Designing a minibinder for a Pseudomonas TIGR02391 family protein

The target is a TIGR02391 family protein from Pseudomonas.

Target sequence: MIFGYIDLAVRFFDSPDLAISTAFRRLEDIVRDRIGVYDKSGSNLFKRAFEGDQSVLHWDDLDRGEQTGKSGLFVAVFLAYRNPRAHREMITDPSEAVREFMLINQLYILEALSIPRVNDVSV

Starting binder sequence: MLSKEEMDEMLDLPPEVVTEEEMKEYFKLSAEWIEEIIKAKKNGEKLKEPPKKYKKAYKKLLKKIKEYKKKQ

This is the structural model for those sequences.
């Protein structure tokens, strides 16, 4: 990824709504590029990336419940916070914008920690 | 990385308790850690603990949140 999270983090307070919207879009692009699936967006993309035993990506040393919880976090955050921004103009209260960016921050950490599933005999 | 309990407390963060400069520094430090994770994965290295500066920043924020909640 050429422009990651850090430029948005540094400039967040200059334009919080822009930083949030850009962060969501870039996260989608990162995951889409990692898994090579370009016909999916939003929750469908994150489900293909992280959800279930057939997911492209996962987290090492987590049990099935933790995998489900972390994959679900991506879907829930996008449904709750990204989708409303795509459907209407929003001027977000600064305290709420910080909370939303905290959630996005966790998604970026989780994405960075995720690894591809290995389909070979060396388990 | 923040524990589930720590994340829940951070999401209940009252911005009137922390400054913009503190949050900017926290976001920057977490972004730098994300870059370290990506680099470690590309180099085949073990994922390390979060950097000391990042841990210090989030612990400072958590302390402020705890003190604010006691005031409530």
């Amino acid at each position: 990824m050429i422009f990651g999270y850090i430029d948005l983090a540094v400039r967040f307070f200059d334009s919080p709504d822009l930083a949030i919207s850009t962060a969501f879009r870039r996260l989608e692009d990162i995951v889409r590029d990692r898994i090579g699936v370009y016909d999916k967006s939003g929750s469908n993309l994150f489900k293909r990336a992280f959800e279930g035993d057939q997911s492209v990506l996962h987290w090492d040393d987590l049990d099935r419940g933790e995998q489900t919880g972390k994959s679900g976090l991506f879907v829930a955050v996008f449904l709750a916070y990204r989708n409303p921004r795509a459907h209407r103009e929003m001027i977000t209260d600064p305290s709420e914008a910080v909370r939303e960016f905290m959630l996005i921050n966790q998604l970026y950490i989780l994405e960075a920690l995720s690894i591809p599933r290995v389909n070979d005999v060396s388990v | 990385m923040l524990s589930k309990e720590e994340m829940d407390e951070m999401l209940d963060l009252p911005p009137e308790v922390v400054t913009e400069e503190e949050m900017k520094e926290y976001f920057k430090l977490s972004a730098e850690w994300i870059e370290e994770i990506i680099k470690a994965k590309k180099n085949g290295e073990k994922l390390k603990e979060p950097p000391k500066k990042y841990k210090k920043a989030y612990k400072k924020l958590l302390k402020k949140i705890k003190e604010y909640k006691k005031k409530q």

Every structure and binding outcome here is a computed prediction, and none has been measured.

Should I expect changing the binder's phenylalanine 27 to methionine and tryptophan 33 to arginine to boost binding? No, expect a large decline. In the parent, the best design so far, Phe27 nestles among the target's Ala9, Phe12, Phe101 and Met102, and Trp33 covers its Ile109. The candidate cannot be placed reliably, perhaps because both greasy patches lose an aromatic partner.

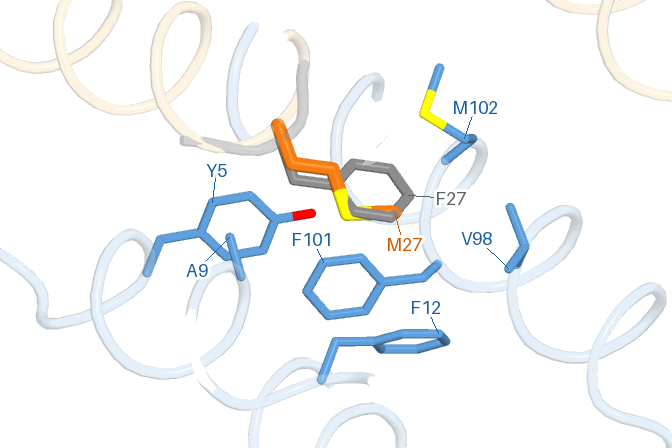
Binder phenylalanine 27 to methionine near target Phe12, Phe101 and Met102, with the old side chain gray, the new one orange and target residues blue. Here and below, any dashes link polar atoms that lie close in one sampled model; the text goes by what most predictions agree on, which may be fewer bonds.

Does changing methionine 7 to leucine, lysine 24 to isoleucine and alanine 31 to phenylalanine strengthen binding? No, predicted binding gets much weaker. The original residues touch the target's Gln106, Phe13, and Tyr5 and Ile6, respectively. No dependable binding mode emerges, and a ring may simply be too large for Ala31's space.

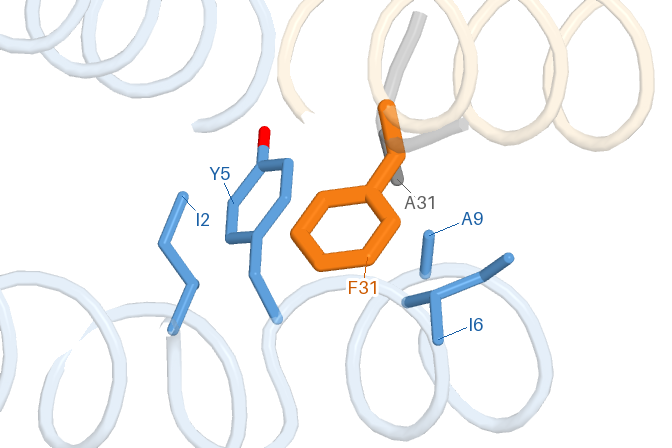
Binder alanine 31 to phenylalanine near target Tyr5, Ile6 and Ala9.

Following isoleucine 34 to valine and isoleucine 38 to lysine, how does the binder compare with the parent? It is predicted to bind better. Val34 retains the contacts with the target's Tyr5, Tyr108 and Ile109. Position 38, previously without a lasting partner, now forms a salt bridge to the target's Glu111 and touches its Ala112, a plausible source of the gain. Both substitutions carry forward.

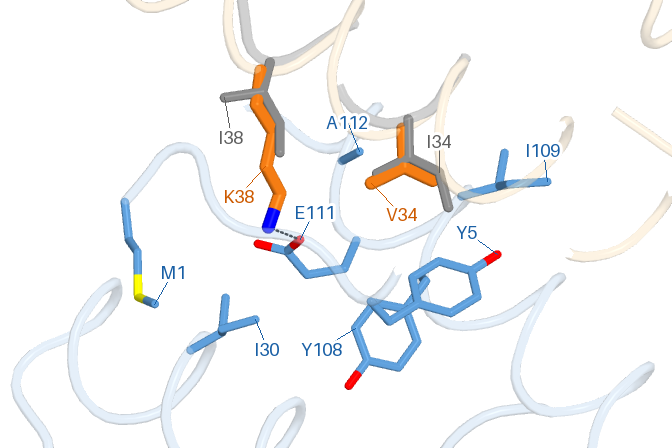
Binder isoleucine 34 to valine and isoleucine 38 to lysine near target Tyr108, Glu111 and Ala112.

Does changing phenylalanine 27 to proline, serine 30 to leucine and valine 34 to proline bring about stronger binding? No, modelled binding weakens sharply, and the binder's position becomes uncertain. Prolines lack the backbone hydrogen that helices need, so two probably disrupt the binder's second helix, where Phe27 and Val34 meet the target's hydrophobic face.

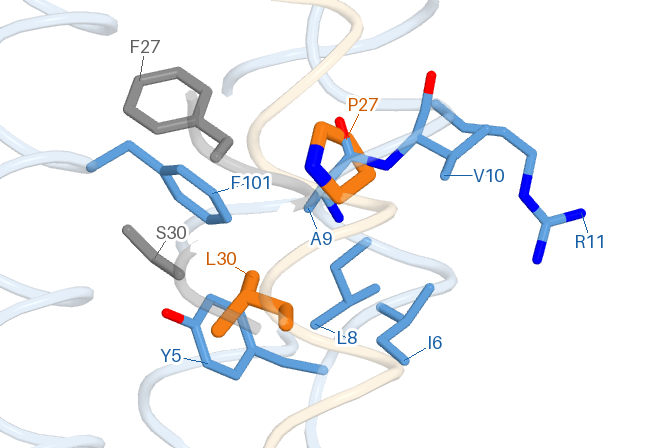
Binder phenylalanine 27 to proline and serine 30 to leucine, overlaid on the parent's pose near target Tyr5, Ala9 and Phe101.

Will valine 17 to isoleucine, lysine 28 to valine and lysine 41 to arginine let the binder engage the target more strongly? Yes, more strongly, by prediction. Loop position 17 stays out of contact, while Val28 adds the target's Ala9 to an existing Val10 contact. Arg41 remains near the target's positive Arg34 and gives up a backbone hydrogen bond to Ser114, but gains one to Glu111, along with a salt bridge. All three are kept.

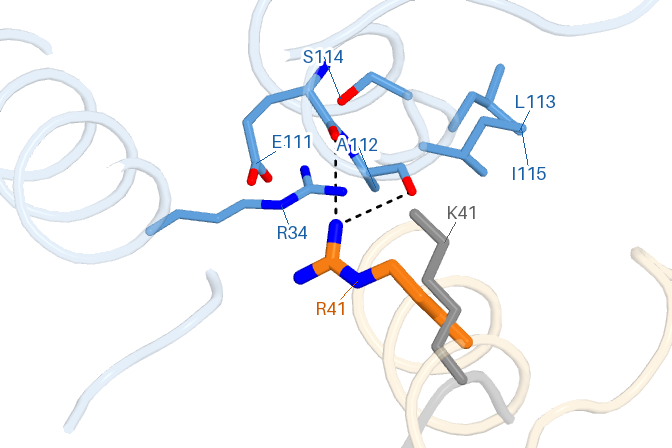
Binder lysine 41 to arginine near target Arg34, Glu111 and Ala112.

Should I expect valine 28 to tyrosine and tryptophan 33 to isoleucine to boost binding? No, expect a steep decline, with no trustworthy complex. Tyrosine may crowd the target's Ala9 and Val10, where valine fits, and isoleucine may cover its Ile109 less well than tryptophan does.

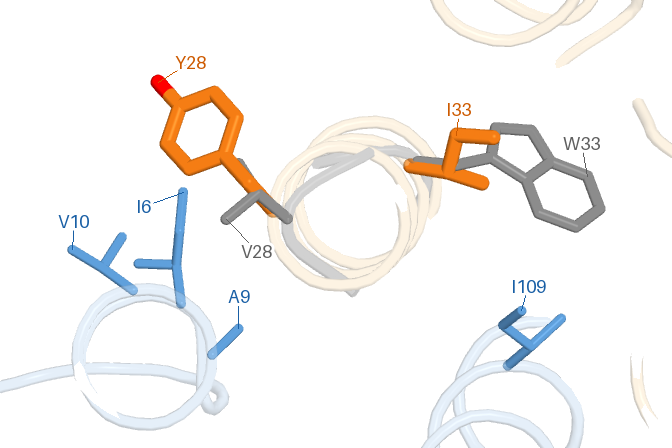
Binder valine 28 to tyrosine and tryptophan 33 to isoleucine near target Ala9, Val10 and Ile109.

Does changing lysine 4 to aspartate and lysine 46 to arginine strengthen binding? Yes, it is predicted to. Neither lysine has a steady partner, whereas Asp4 pairs with the target's Lys70, and loop residue Arg46 pairs with its Asp60 and rests on its Ile115. The binder's Lys48 also bridges to target Asp61. Matching charges around the rim likely helps, and both substitutions join the parent.

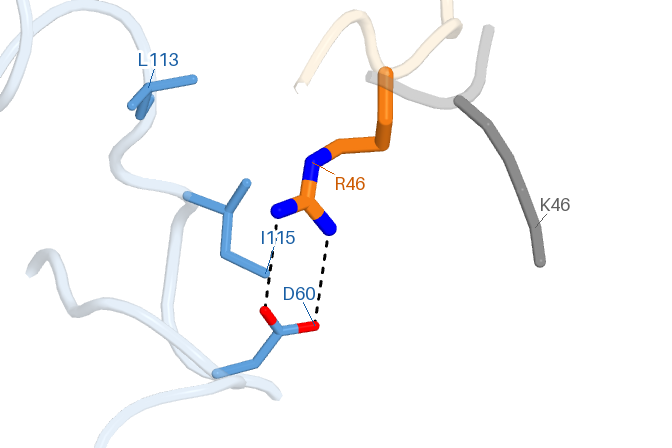
Binder lysine 46 to arginine near target Asp60 and Ile115.

Following methionine 7 to tryptophan, leucine 11 to valine and methionine 23 to leucine, how does the binder compare? It is predicted to bind worse than the parent. Trp7 reaches no new partners, the shorter Val11 loses the target's Arg99, and Leu23 trades its Met102 for Val98. Poorer packing along that target helix may be responsible.

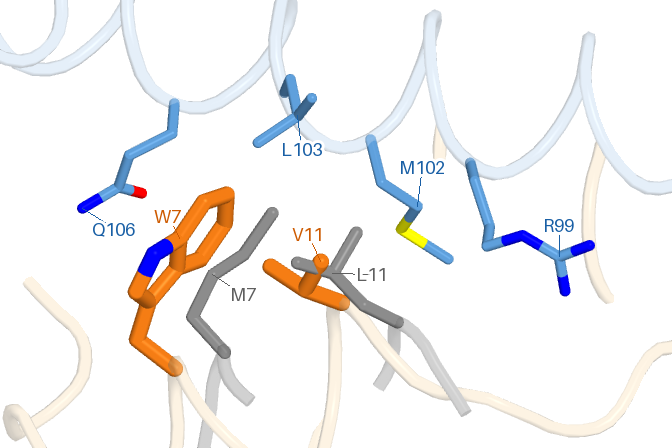
Binder methionine 7 to tryptophan and leucine 11 to valine near target Arg99, Leu103 and Gln106.

Does changing aspartate 4 to tryptophan, methionine 10 to leucine and tyrosine 58 to alanine bring about stronger binding? Yes, stronger binding is predicted. Trp4, in the first helix, settles against the target's Trp59, Leu62, Leu110 and Leu113 and hydrogen-bonds to its Asp61, while binder Asp8 takes over the bridge to target Lys70. Leu10 only grazes the target's Met102, and position 58 stays clear. Burying the large ring seems the likeliest benefit, and all three are retained.

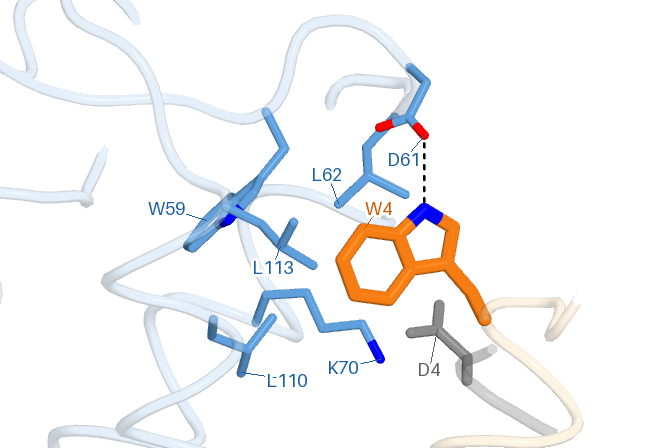
Binder aspartate 4 to tryptophan near target Trp59, Asp61 and Leu110, with the old binder overlaid on the new pose.

Will tryptophan 4 to aspartate, methionine 7 to tryptophan and methionine 23 to leucine let the binder engage the target more strongly? No, less strongly, in the model. Asp4 abandons the hydrophobic patch and lies near the target's negative Glu66. Trp7 loses a backbone hydrogen bond with target Gln106, Leu23 loses target Met102, and Asp8's salt bridge disappears.

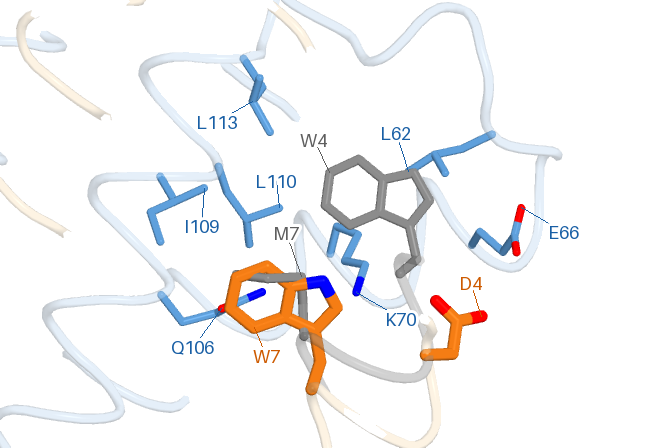
Binder tryptophan 4 to aspartate and methionine 7 to tryptophan near target Glu66, Gln106 and Leu110.

Should I expect aspartate 8 to threonine and glutamate 35 to proline to boost binding? No, expect a decline. Thr8 offers the target's Lys70 a hydrogen bond in place of a salt bridge. Pro35 hardly reaches the target's Ile6, which glutamate touches, and may distort the second helix.

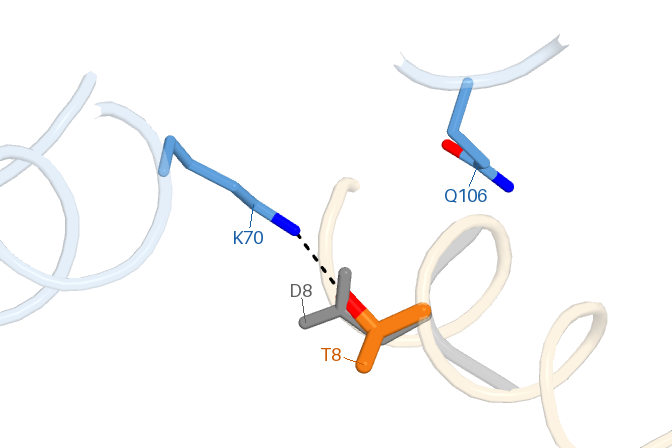
Binder aspartate 8 to threonine near target Lys70 and Gln106.

Does changing phenylalanine 27 to tryptophan and leucine 29 to alanine strengthen binding? No, predicted binding stays about the same. Trp27 keeps most of the old contacts, exchanging the target's Ala9 for Phe13 and Val98, and position 29 has no partner either way. The site apparently accepts a larger aromatic ring, but the parent stands.

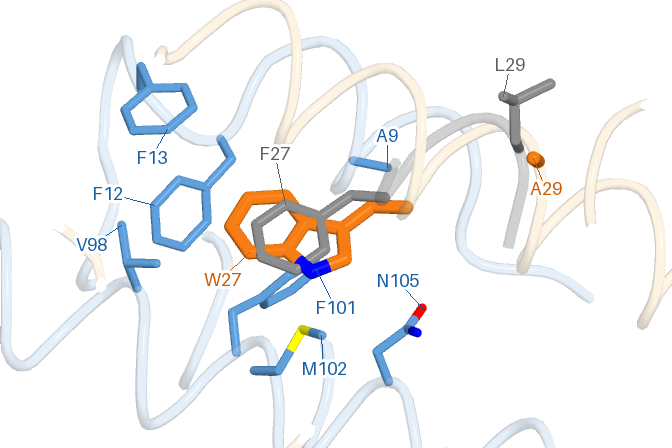
Binder phenylalanine 27 to tryptophan and leucine 29 to alanine, with target Phe12, Phe13 and Phe101.

Following glutamate 32 to proline, arginine 41 to leucine and tyrosine 54 to phenylalanine, how does the binder compare? It is expected to bind worse. Pro32 loses the target's Ile6, and position 54 still just brushes its Ile109. Leu41 touches target Ile115 but forfeits the Glu111 salt bridge and Ala112 backbone hydrogen bond, which may outweigh escaping the like charge of Arg34.

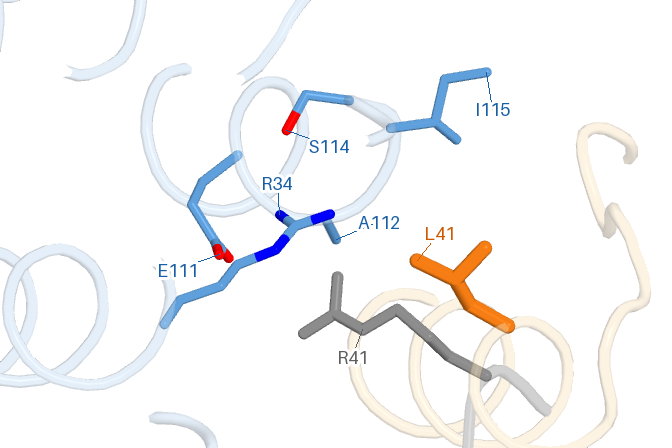
Binder arginine 41 to leucine near target Arg34, Glu111 and Ile115.

Does changing leucine 10 to phenylalanine and tyrosine 54 to arginine bring about stronger binding? No, predicted binding weakens greatly. Phe10 meets the target's Met102 more fully, and Arg54, in the third helix, skims its Gln106 and Ile109. These contacts do not explain the drop, but binder Trp4 loses target Trp59 and Asp61, suggesting that the first helix shifts.

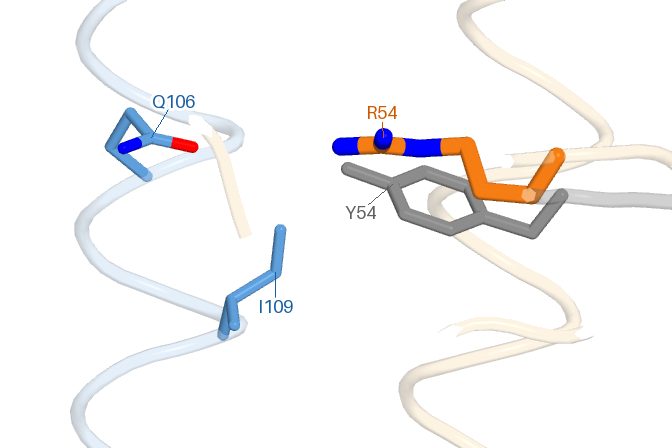
Binder tyrosine 54 to arginine near target Gln106 and Ile109.

Will aspartate 8 to leucine, leucine 11 to histidine and serine 30 to alanine let the binder engage the target more strongly? No, far less strongly, by prediction. Leu8 cannot pair with the target's Lys70, and Ala30 lacks the hydroxyl that bonds to its Tyr5 and Asn105. His11 swaps target Gln106 for Arg99, and binder Trp4 again slips off Trp59 and Asp61. The losses probably add up.

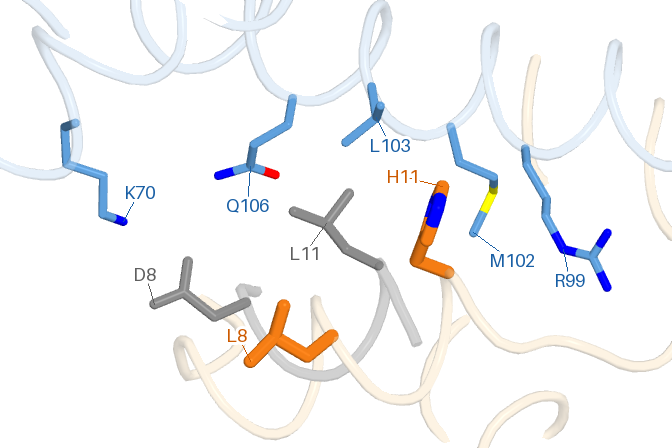
Binder leucine 11 to histidine and aspartate 8 to leucine near target Lys70, Arg99 and Leu103.

Should I expect aspartate 8 to glutamine and phenylalanine 27 to leucine to boost binding? No, expect a decline. Neutral Gln8 loses the bridge to the target's Lys70. Leu27 holds the target's Phe12 and Phe101 but misses Ala9, Met102 and Asn105, so it seems to underfill the site. Binder Trp4 also loses contacts.

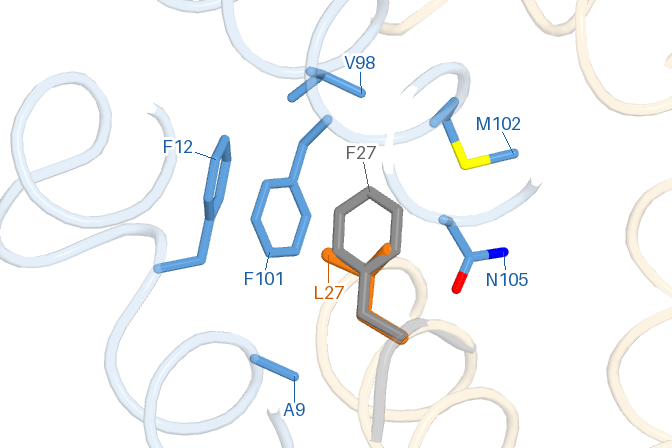
Binder phenylalanine 27 to leucine near target Ala9, Phe12, Phe101 and Met102.

Does changing glutamate 20 to alanine and alanine 31 to proline strengthen binding? No, predicted binding gets far weaker, and no reliable arrangement is found. Alanine shortens a side chain that lies on the target's Phe13, while proline may kink the binder's helix just where it meets target Tyr5 and Ile6.

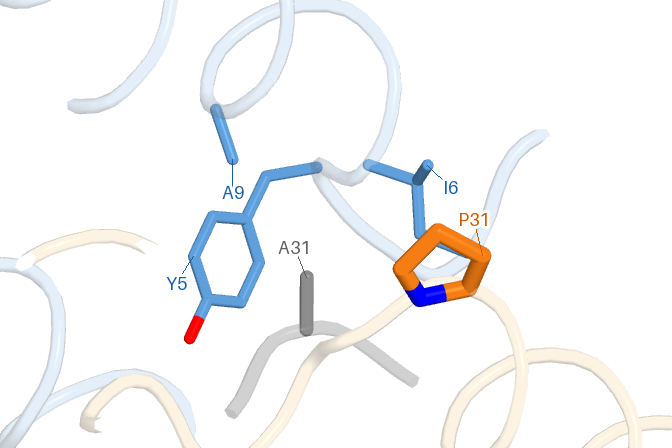
Binder alanine 31 to proline, overlaid on the parent's pose near target Tyr5, Ile6 and Ala9.

Following tryptophan 4 to aspartate, leucine 11 to aspartate and methionine 23 to tyrosine, how does the binder compare? It is predicted to bind much worse. Tyr23 keeps the target's Phe13 and Val98 but not Met102. Both aspartates lose contact altogether, and binder Met7 leaves target Gln106 and Ile109. Charges replacing two hydrophobic anchors probably release the first helix.

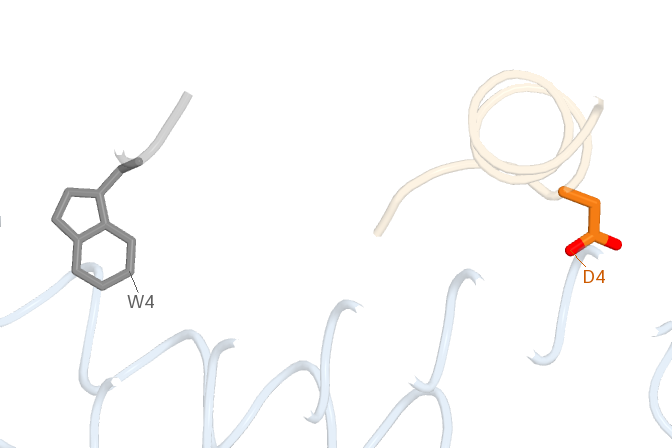
Binder tryptophan 4 to aspartate, with the old binder overlaid on the new pose and no target residue near enough to draw.

Does changing methionine 23 to histidine, valine 28 to leucine and glutamate 35 to leucine bring about stronger binding? No, predicted binding roughly matches the parent's. His23 loses the target's Met102 but keeps Phe13 and Val98, Leu28 sits loosely by its Ala9 and Val10, and Leu35 preserves the Ile6 contact. These positions appear to allow some variety, and none of the substitutions is adopted.

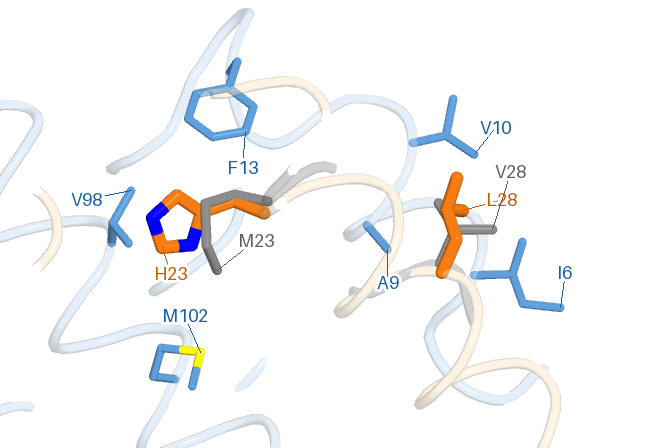
Binder methionine 23 to histidine and valine 28 to leucine near target Val10, Phe13 and Val98.

The best design overall is the candidate that introduces Trp4, Leu10 and Ala58, and it also carries Ile17, Val28, Val34, Lys38, Arg41 and Arg46. It is predicted to bind far better than the starting binder, with a confidently modelled interface.

Final binder sequence: MLSWEEMDELLDLPPEIVTEEEMKEYFVLSAEWVEEIKKARKNGERLKEPPKKYKKAAKKLLKKIKEYKKKQ

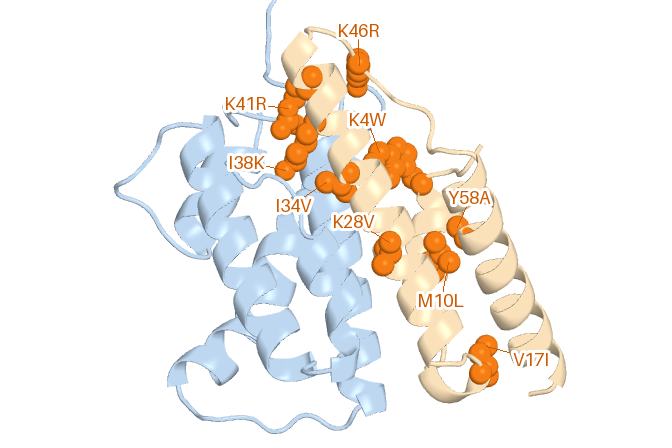
The final complex, with the target pale blue, the binder pale orange and side chains that differ from the start as orange spheres.

Because substitutions come in groups, each position's role is an inference. The predictions favor an unbroken second helix against the target's hydrophobic face, with phenylalanine or tryptophan at binder position 27, a small residue at 31, tryptophan at 33 and a compact aliphatic residue at 34. Ser30 supplies hydrogen bonds to the target's Tyr5 and Asn105. In the first helix, they favor Trp4 beside the target's Trp59 and Leu110, supported by Met7 and Leu11.

Around the rim, the predictions favor complementary charges: binder Lys38 and Arg41 for target Glu111, binder Arg46 for target Asp60, and binder Asp8 for target Lys70. They disfavor prolines in the second helix, aromatic bulk at binder positions 28 and 31, charges replacing hydrophobic anchors, and changes that pull Trp4 from its patch.